# Binder side chains against a charged helical face of a bacterial chemotaxis protein

A helical surface that mixes greasy and charged side chains poses an awkward problem. The binder must cover the exposed aromatic and aliphatic groups, yet every helix that does so also passes close to arginines and glutamates, whose charges need suitable partners. The target here is a bacterial chemotaxis protein, or possibly one domain of it, and the binder is a 76-residue helical miniprotein. All structures and outcomes below come from computation; no binding has been tested in the laboratory.

Target sequence: MTTLRSSISDTVNDINKLLIRTRDPEHEKRLRRLRRIYFALWEEVIRQEIASNTHEFKEAIEALEEADAAVEAAKQDMENIVKAINKSVSAAKAVDKVVKLGIDLIA

Starting design: SLDDLSDEELDELAQEIAREAEKVLEETLDRLPGPAGYREAFRILKEEFADAFERLPDVAYMAIFGVFDRYFDRLD

This is the structural model for those sequences.
Amino acid sequence: MTTLRSSISDTVNDINKLLIRTRDPEHEKRLRRLRRIYFALWEEVIRQEIASNTHEFKEAIEALEEADAAVEAAKQDMENIVKAINKSVSAAKAVDKVVKLGIDLIA
Amino acid sequence: SLDDLSDEELDELAQEIAREAEKVLEETLDRLPGPAGYREAFRILKEEFADAFERLPDVAYMAIFGVFDRYFDRLD
């Protein structure tokens, strides 16, 4: 069973993989900011006992899976890194609808 | 100061935080099974390493993330 915590962990690990490979300082800055956002979301999901049956939960899982797929494409061709970053931002917004931290995601 | 650490010193800090995180998590999970133990471990670690969370949050969170993620995998 896929949990929200485990899906967030997968995306953090994907961001780390992109950080190792990127040579662009602006992309590095965006990825580090995004990882900080994901750490806040990860901690909050652990604090909350999140129900897995909500519409927002399912949307968050799907968005995280799309982000991970986009990261996989960027690992094959780094010209896809911007799409991977944008998908990871979208997934963070979807997770925030579940945990309701109200994080400013204009990274 | 935490602002001027070399790469080697940053790695040593991360390892120290990770060792303490593992110890704290094992102790809290023995006392408070499930999510309550993880929440208490977070509270303890943020208090114990307050300066690191303030000045080097990436280092502190990465160290804790690595430990907690392994423990979640054991429970899943």

The target site combines Phe39, Trp42 and Ile46 with Arg5, Arg35, Arg36, Arg47, Glu43 and Glu49, and small polar residues such as Ser9 and Asn13 lie beside them. Binder helices 2 and 3 face this surface. Each trial alters the baseline, the best design so far, which at first is the starting design.

## Trial 1: Tyr38His, Tyr61Val, Phe65His, Phe68Pro

Four binder aromatics change together. Tyr38, on helix 2, packs against target Ile46. The others are on helix 3: Tyr61 packs on target Phe39 and hydrogen-bonds to Glu43, Phe65 nestles among Ser9, Val12, Asn13, Phe39 and Trp42, and Phe68 covers Trp42.

The predicted effect is strongly negative, and the baseline stays as it was. The model gives no trustworthy placement for the variant, so new contacts cannot be read. A likely reason is the loss of so much aromatic surface at once, though the set cannot be divided into individual effects.

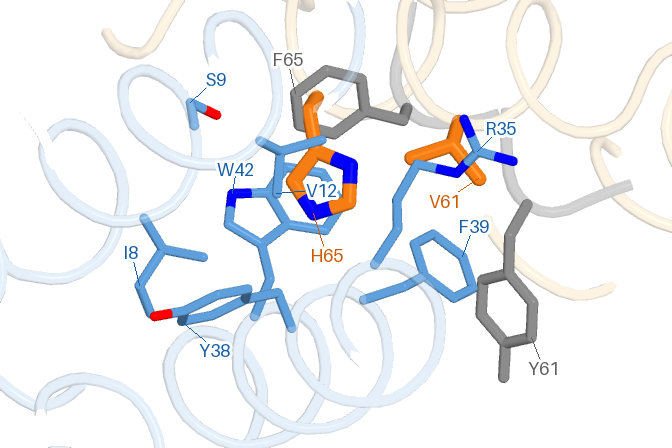
Close-up of Phe65His and Tyr61Val, with the old side chains in gray, the new ones in orange and target residues including Phe39, Trp42 and Ser9 in blue. Here and below, any dashes link polar atoms that lie close in one sampled model; the text follows the consensus of the predictions, so the two can differ.

## Trial 2: Tyr38Phe

This single mutation removes only the hydroxyl group of binder Tyr38, which rests on target Ile46 and makes no listed hydrogen bond.

The variant comes out ahead in the prediction and becomes the baseline. Phe38 itself only grazes Ile46. Nearby, binder Arg39 gains packing on Ile46 but loses its hydrogen bond to the backbone of target Arg47, while binder Lys46 now packs on Glu43 and no longer sits close to Arg47. These mixed changes do not clearly explain the gain; at most, they suggest that the hydroxyl is dispensable here.

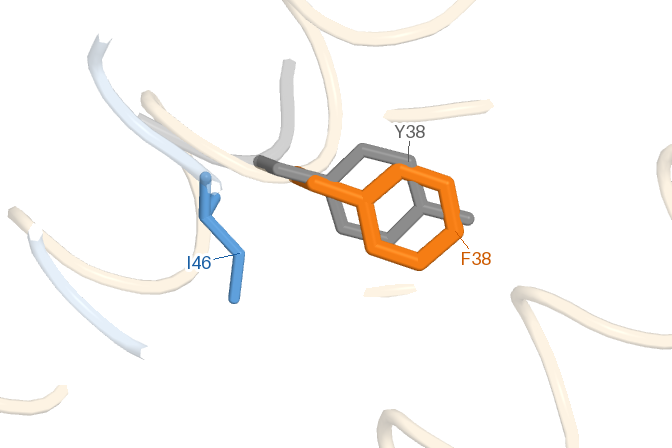
Close-up of Tyr38Phe beside target Ile46.

## Trial 3: Arg39Met, Tyr61Arg, Phe68His, Phe72Tyr

Binder Arg39, on helix 2, packs on target Ile46 and Arg47. On helix 3, Tyr61 holds Phe39 and Glu43, Phe68 covers Trp42, and Phe72 packs on Arg5 and Ile46.

With all four mutations, the design is far less likely to bind, by the model, and the baseline is kept. The predicted pose is too uncertain to interpret. Replacing aromatic surface at 61 and 68 with more polar side chains may contribute, but the trial does not isolate any one change.

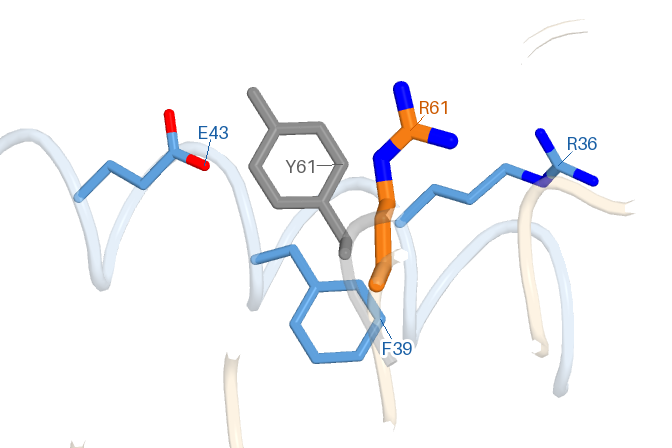
Close-up of Tyr61Arg near target Arg36, Phe39 and Glu43.

## Trial 4: Pro35Glu, Arg39Ala, Tyr61Phe, Asp69Gln

Pro35, near the start of binder helix 2, has no steady target contact in the baseline. Arg39 packs on target Ile46 and Arg47. On helix 3, Tyr61 packs on Phe39 and hydrogen-bonds to Glu43, and Asp69 hydrogen-bonds to Ser9.

Together these mutations are predicted to be advantageous, and all four are carried forward. Glu35 forms a salt bridge with target Arg5 and packs on Glu49. Ala39 rests on Ile46 and Glu49, Phe61 keeps its packing on Phe39 and touches Glu43, and Gln69 hydrogen-bonds to both Ser9 and Asn13. Elsewhere, Phe38 reaches Arg5, while Phe72 gains Ser6 and Trp42 but leaves Ile46. Better charge matching, with an acid facing Arg5 and no binder arginine beside Arg47, is a plausible reason for the combined gain.

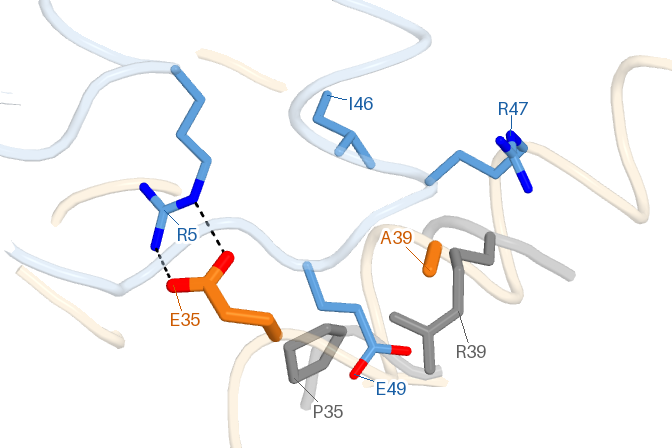
Close-up of Arg39Ala and Pro35Glu near target Arg5, Ile46, Arg47 and Glu49.

## Trial 5: Phe72Met

Binder Phe72, late in helix 3, packs on target Arg5, Ser6, Ser9 and Trp42. The mutation exchanges its ring for a flexible, unbranched chain.

Predicted binding is greatly reduced, so Phe72 remains. Met72 still reaches Arg5 and Trp42 and adds Ile46, but both serines are lost. The disturbance spreads: Phe38 leaves Arg5, Ala39 leaves Glu49, and Gln69 loses its hydrogen bond to Ser9. The flexible chain probably cannot stand in for a rigid aromatic ring in this spot.

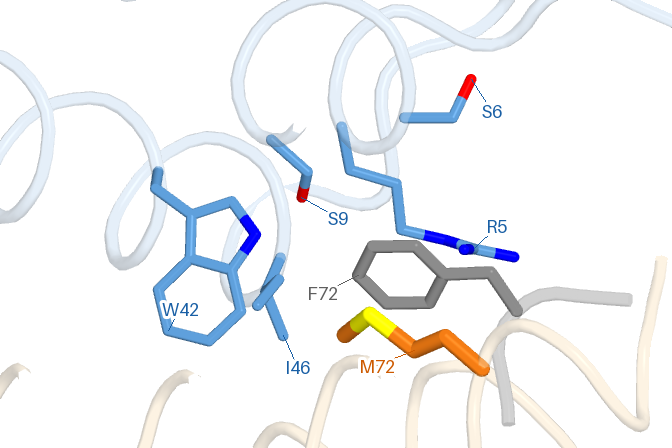
Close-up of Phe72Met among target Arg5, Ser6, Ser9, Trp42 and Ile46.

## Trial 6: Phe38Trp

Binder Phe38, on helix 2, packs on target Arg5. Tryptophan keeps the aromatic character but is considerably larger.

The variant falls far behind in the prediction, and the baseline does not change. Trp38 loses Arg5 and makes only marginal contact with Ile46. Since the change keeps an aromatic ring, excess size is the likelier problem.

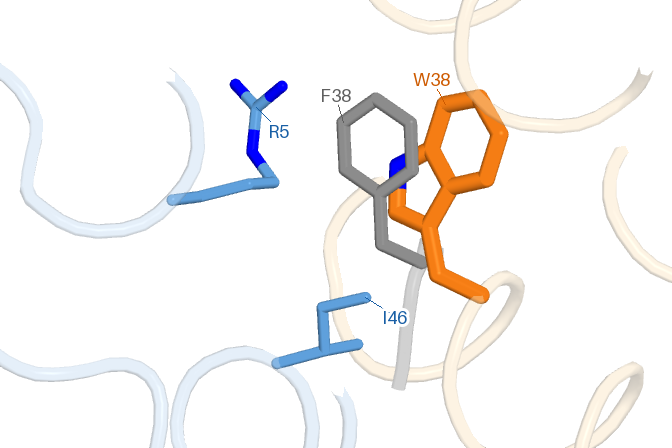
Close-up of Phe38Trp beside target Arg5 and Ile46.

## Trial 7: Lys46Tyr, Phe65Val, Gln69His, Phe72Asn

Binder Lys46 pairs with target Glu43 through a salt bridge and packing. Phe65 fills the space between Ser9, Val12, Asn13, Phe39 and Trp42. Gln69 hydrogen-bonds to Ser9 and Asn13, and Phe72 packs on Arg5, Ser6, Ser9 and Trp42.

The group is predicted to be severely damaging and is not adopted. The binder now sits differently on the target. Tyr46 packs on and hydrogen-bonds to Ser9, Val65 touches Trp42 and Glu43, and His69 packs on Phe39, Ala40 and Glu43, with a hydrogen bond to Glu43. Asn72 packs on Arg35 and Phe39 and hydrogen-bonds to Arg35 and to the backbone of Arg32. Losing two large aromatics may undermine the original arrangement, despite the new polar contacts.

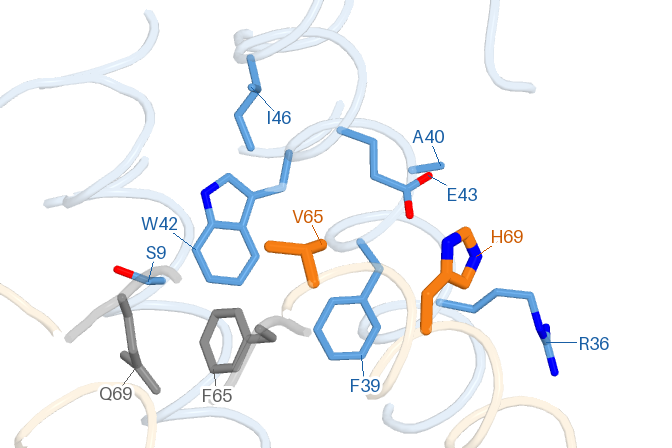
Close-up of Phe65Val and Gln69His, with target Ser9, Phe39, Trp42 and Glu43 among the residues drawn.

## Trial 8: Ala36Gly, Ala39Met, Phe42Leu, Met62Phe

Three mutations fall on binder helix 2, where Ala36 lies at the edge of target Glu49, Ala39 packs on Ile46 and Glu49, and Phe42 packs on Trp42, Glu43 and Ile46. The fourth is on helix 3, where Met62 packs on Arg35 and Phe39.

The model strongly disfavors the combination, and none of it is kept. Gly36 has no steady contact, Met39 moves from Glu49 to Arg47, Leu42 retains only Glu43, and Phe62 touches only Asn16. Phe38 also loses Arg5, Lys46 and Phe61 lose packing on Glu43, and Phe72 gains Ile46. Added bulk at 39 could be crowding the interface, but the other changes prevent a firm assignment.

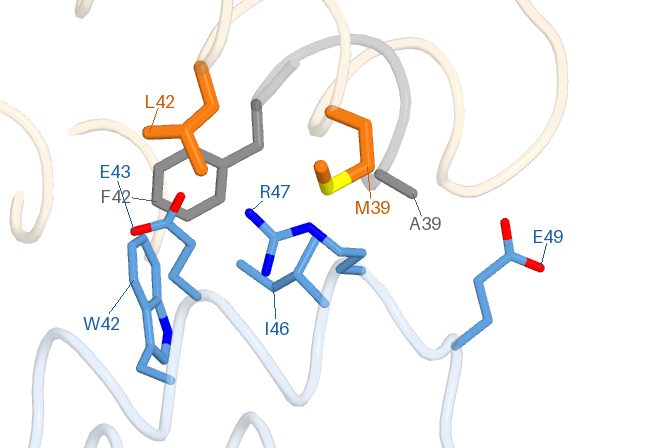
Close-up of Ala39Met and Phe42Leu near target Trp42, Glu43, Ile46, Arg47 and Glu49.

## Trial 9: Phe38Tyr, Phe42Leu, Phe61His, Asp73Lys

Binder Phe38 packs on target Arg5, and Phe42 on Trp42, Glu43 and Ile46. On helix 3, Phe61 packs on Phe39 and Glu43, whereas Asp73 has no steady contact.

Predicted binding is improved, and the whole set enters the baseline, returning position 38 to its starting residue. Tyr38 keeps Arg5; Leu42 keeps Glu43 and Ile46 but gives up Trp42. His61 preserves the packing and adds a hydrogen bond to Glu43, while Lys73 remains without contact. Phe68 gains Ile46, Lys46 loses packing on Glu43, and Gln69 loses its bond to Ser9. The polar partner for Glu43 may help, although the gain belongs to the group.

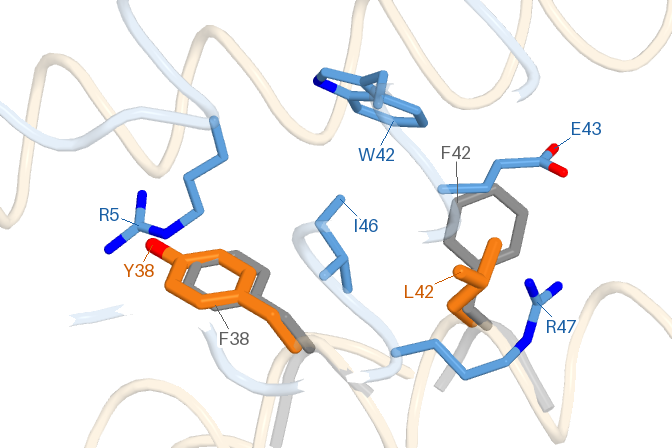
Close-up of Phe42Leu and Phe38Tyr near target Arg5, Trp42, Glu43, Ile46 and Arg47.

## Trial 10: Gln69Ala

Binder Gln69, on helix 3, hydrogen-bonds to target Asn13. Alanine cannot make that side-chain bond.

Predicted binding is essentially unchanged, and the baseline retains Gln69. Ala69 lies only at the fringe of Ser9. The lost hydrogen bond therefore seems to contribute little by itself.

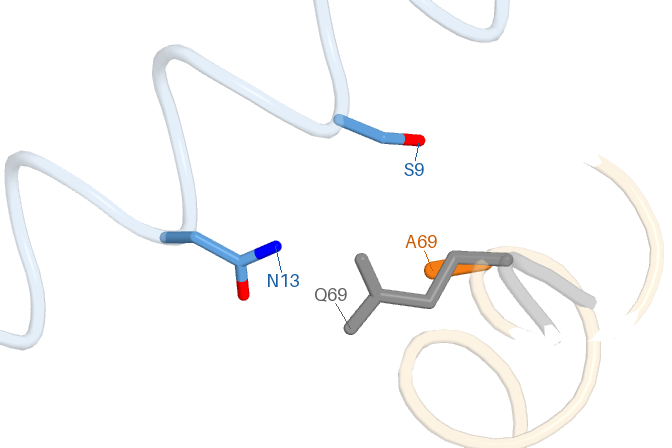
Close-up of Gln69Ala near target Ser9 and Asn13.

## Trial 11: Ala39Leu

Small Ala39, on binder helix 2, packs on target Ile46 and Glu49. Leucine adds greasy bulk at this point.

The mutation is predicted to be highly damaging, and Ala39 stays. Leu39 holds Ile46 and gains Arg47 but gives up Glu49. Around it, Tyr38 loses Arg5, while Leu42 and His61 lose their packing on Glu43. The larger side chain probably displaces neighbors that fit well around alanine.

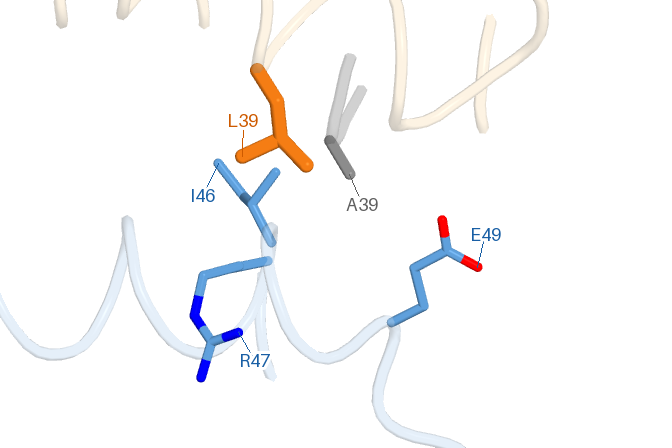
Close-up of Ala39Leu near target Ile46, Arg47 and Glu49.

## Trial 12: Lys46Glu, Asp58Arg, Gln69Gly, Phe72Met

Binder Lys46 has a salt bridge with target Glu43, although it also lies near like-charged Arg47. Asp58, on helix 3, has a salt bridge with Arg36. Gln69 hydrogen-bonds to Asn13, and Phe72 packs on Arg5, Ser6 and Trp42.

By the model, this variant is much less likely to bind, and the baseline stands. Its placement is unreliable, leaving no contacts to compare. Reversing the charge at 46 and 58 would set like against like at Glu43 and Arg36, a probable contributor alongside the loss of Phe72.

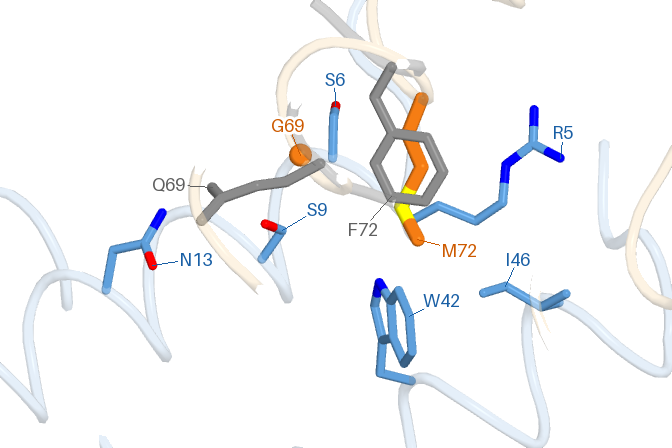
Close-up of Phe72Met and Gln69Gly near target Arg5, Ser6, Ser9, Asn13, Trp42 and Ile46.

## Trial 13: Glu35Arg

Binder Glu35 forms a salt bridge with target Arg5 and packs on Glu49. This mutation reverses its charge.

The predicted effect is heavily negative, so Glu35 is retained. Arg35 actually makes many contacts: packing on Ile46, Gln48 and Glu49, a salt bridge with Glu49, and a hydrogen bond to the backbone of Arg47. Asp58 also pairs with Arg32, and Phe72 gains Ile46. However, Tyr38 loses Arg5, and Ala39 loses both Ile46 and Glu49. The lost pairing with Arg5 may matter more than the new bonds.

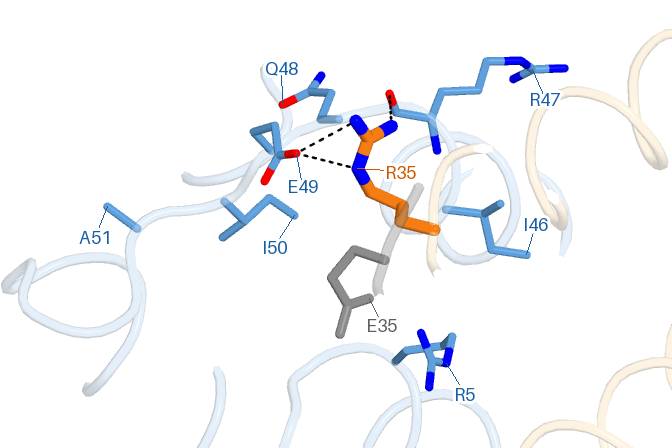
Close-up of Glu35Arg, with target Arg5, Ile46, Arg47, Gln48 and Glu49 among the residues drawn.

## Trial 14: Ala36Lys, Ala39Val, Met62Gln, Phe68Ile

On binder helix 2, Ala36 skims target Glu49 and Ala39 packs on Ile46 and Glu49. On helix 3, Met62 packs on Arg35 and Phe39, and Phe68 on Trp42 and Ile46.

The variant comes out far behind in the prediction and is set aside. Lys36 finds no steady partner, Val39 trades Glu49 for Arg47, Gln62 hydrogen-bonds to Asn16 but keeps only Phe39 packing, and Ile68 retains only Trp42. Tyr38 loses Arg5, Leu42 loses Ile46, His61 loses packing on Glu43, and Phe72 gains Ile46. Reduced greasy coverage on helix 3 is one possible cause among several.

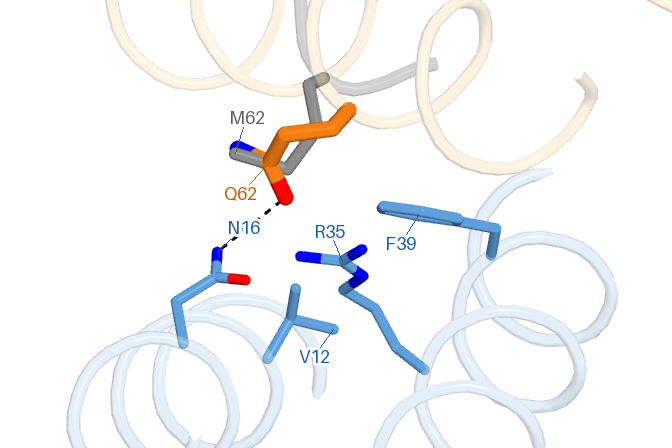
Close-up of Met62Gln near target Val12, Asn16, Arg35 and Phe39.

## Trial 15: Ala36Leu, Ala39Thr, His61Gln, Phe65Leu

Binder Ala36 and Ala39 occupy the same helix 2 surroundings as before. His61 packs on target Phe39 and Glu43 and hydrogen-bonds to Glu43, while Phe65 contacts Ser9, Val12, Asn13, Phe39 and Trp42.

Predicted binding is sharply reduced, and the baseline persists. No dependable pose emerges. The loss of aromatic rings at 61 and 65 may weaken coverage of Phe39, but the helix 2 mutations could be equally important.

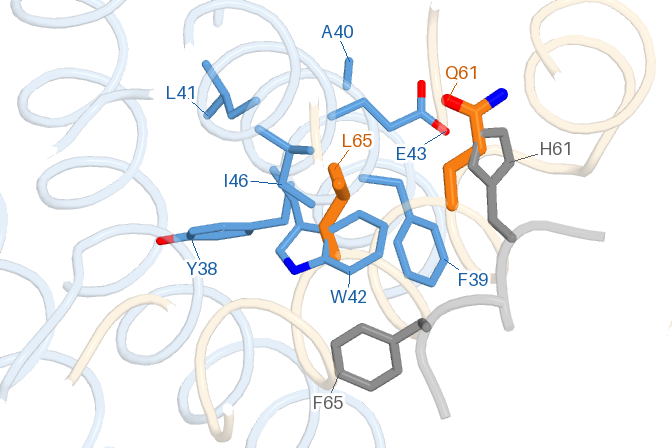
Close-up of Phe65Leu and His61Gln laid onto the earlier design's pose, with target Phe39, Trp42 and Glu43 among the residues drawn.

## Trial 16: Phe72Ala

Binder Phe72 packs on target Arg5, Ser6 and Trp42. Alanine removes nearly all of that side chain.

The mutation is predicted to be damaging, though not drastically so, and Phe72 is kept. Ala72 only skirts Arg5. Lys46 gains packing on Glu43, Asp58 a salt bridge with Arg35, and Gln69 packing on Ser9. Against this, Met62 loses Arg35, and Asp76 loses both its hydrogen bond to Thr3 and its salt bridge with Arg5. The missing aromatic surface is the simplest explanation.

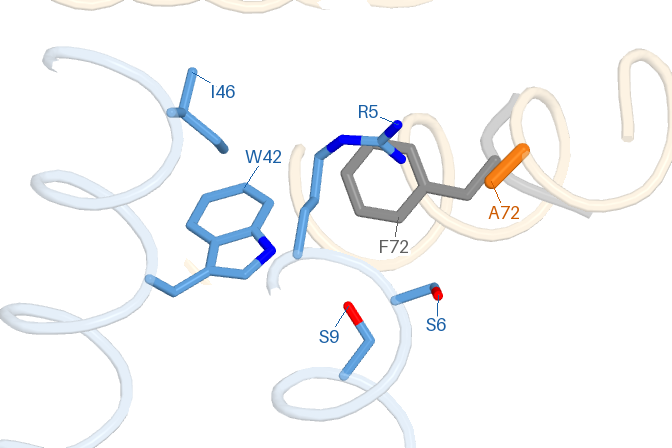
Close-up of Phe72Ala near target Arg5, Ser6, Ser9, Trp42 and Ile46.

## The resulting design

The best design is the baseline established in trial 9. It is predicted to be far better than the starting design, from which it differs by Pro35Glu, Arg39Ala, Phe42Leu, Tyr61His, Asp69Gln and Asp73Lys.

Final design: SLDDLSDEELDELAQEIAREAEKVLEETLDRLPGEAGYAEALRILKEEFADAFERLPDVAHMAIFGVFQRYFKRLD

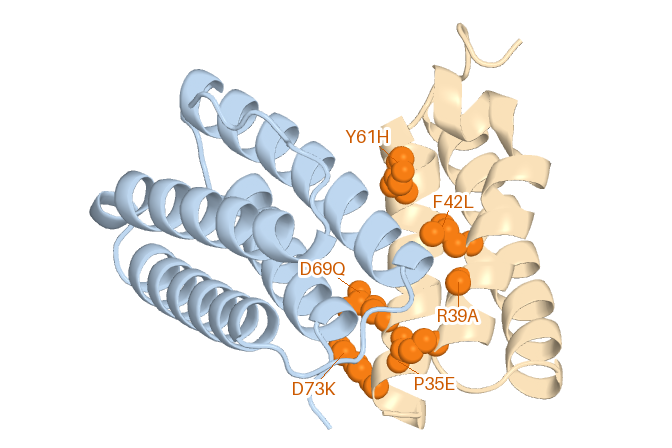
The whole final complex, with the target in pale blue, the binder in pale orange and the side chains that differ from the start as orange spheres.

## What this target wants from a binder

The predictions favor aromatic residues on helix 3. Phe72 has the clearest support: methionine and alanine each fail there alone. Phe65 and Phe68 cover Trp42, and every replacement tried falls behind, but always in a group. Met62 carries the same caveat.

On helix 2, position 39 favors alanine. Leucine alone is strongly disfavored, and the larger residues methionine, valine and threonine appear only in losing groups. Position 38 accepts tyrosine or phenylalanine, while tryptophan seems too large. Leu42 is acceptable in the final setting, though its own effect is unresolved.

Charge should complement the target. Glu35 suits Arg5, and its reversal to arginine is strongly disfavored even though new contacts form. Lys46 opposite Glu43 and Asp58 opposite Arg36 look sensible, but their reversal is tested only in company. Asp76 pairs with Arg5 and is never varied. At position 61, tyrosine, phenylalanine and histidine all occur in favored designs, so an aromatic ring near Phe39 and Glu43 appears suitable.

Not every contact matters equally: Gln69 can become alanine with no predicted loss. The main things to avoid are bulk at 39, loss of the ring at 72, and a positive charge at 35.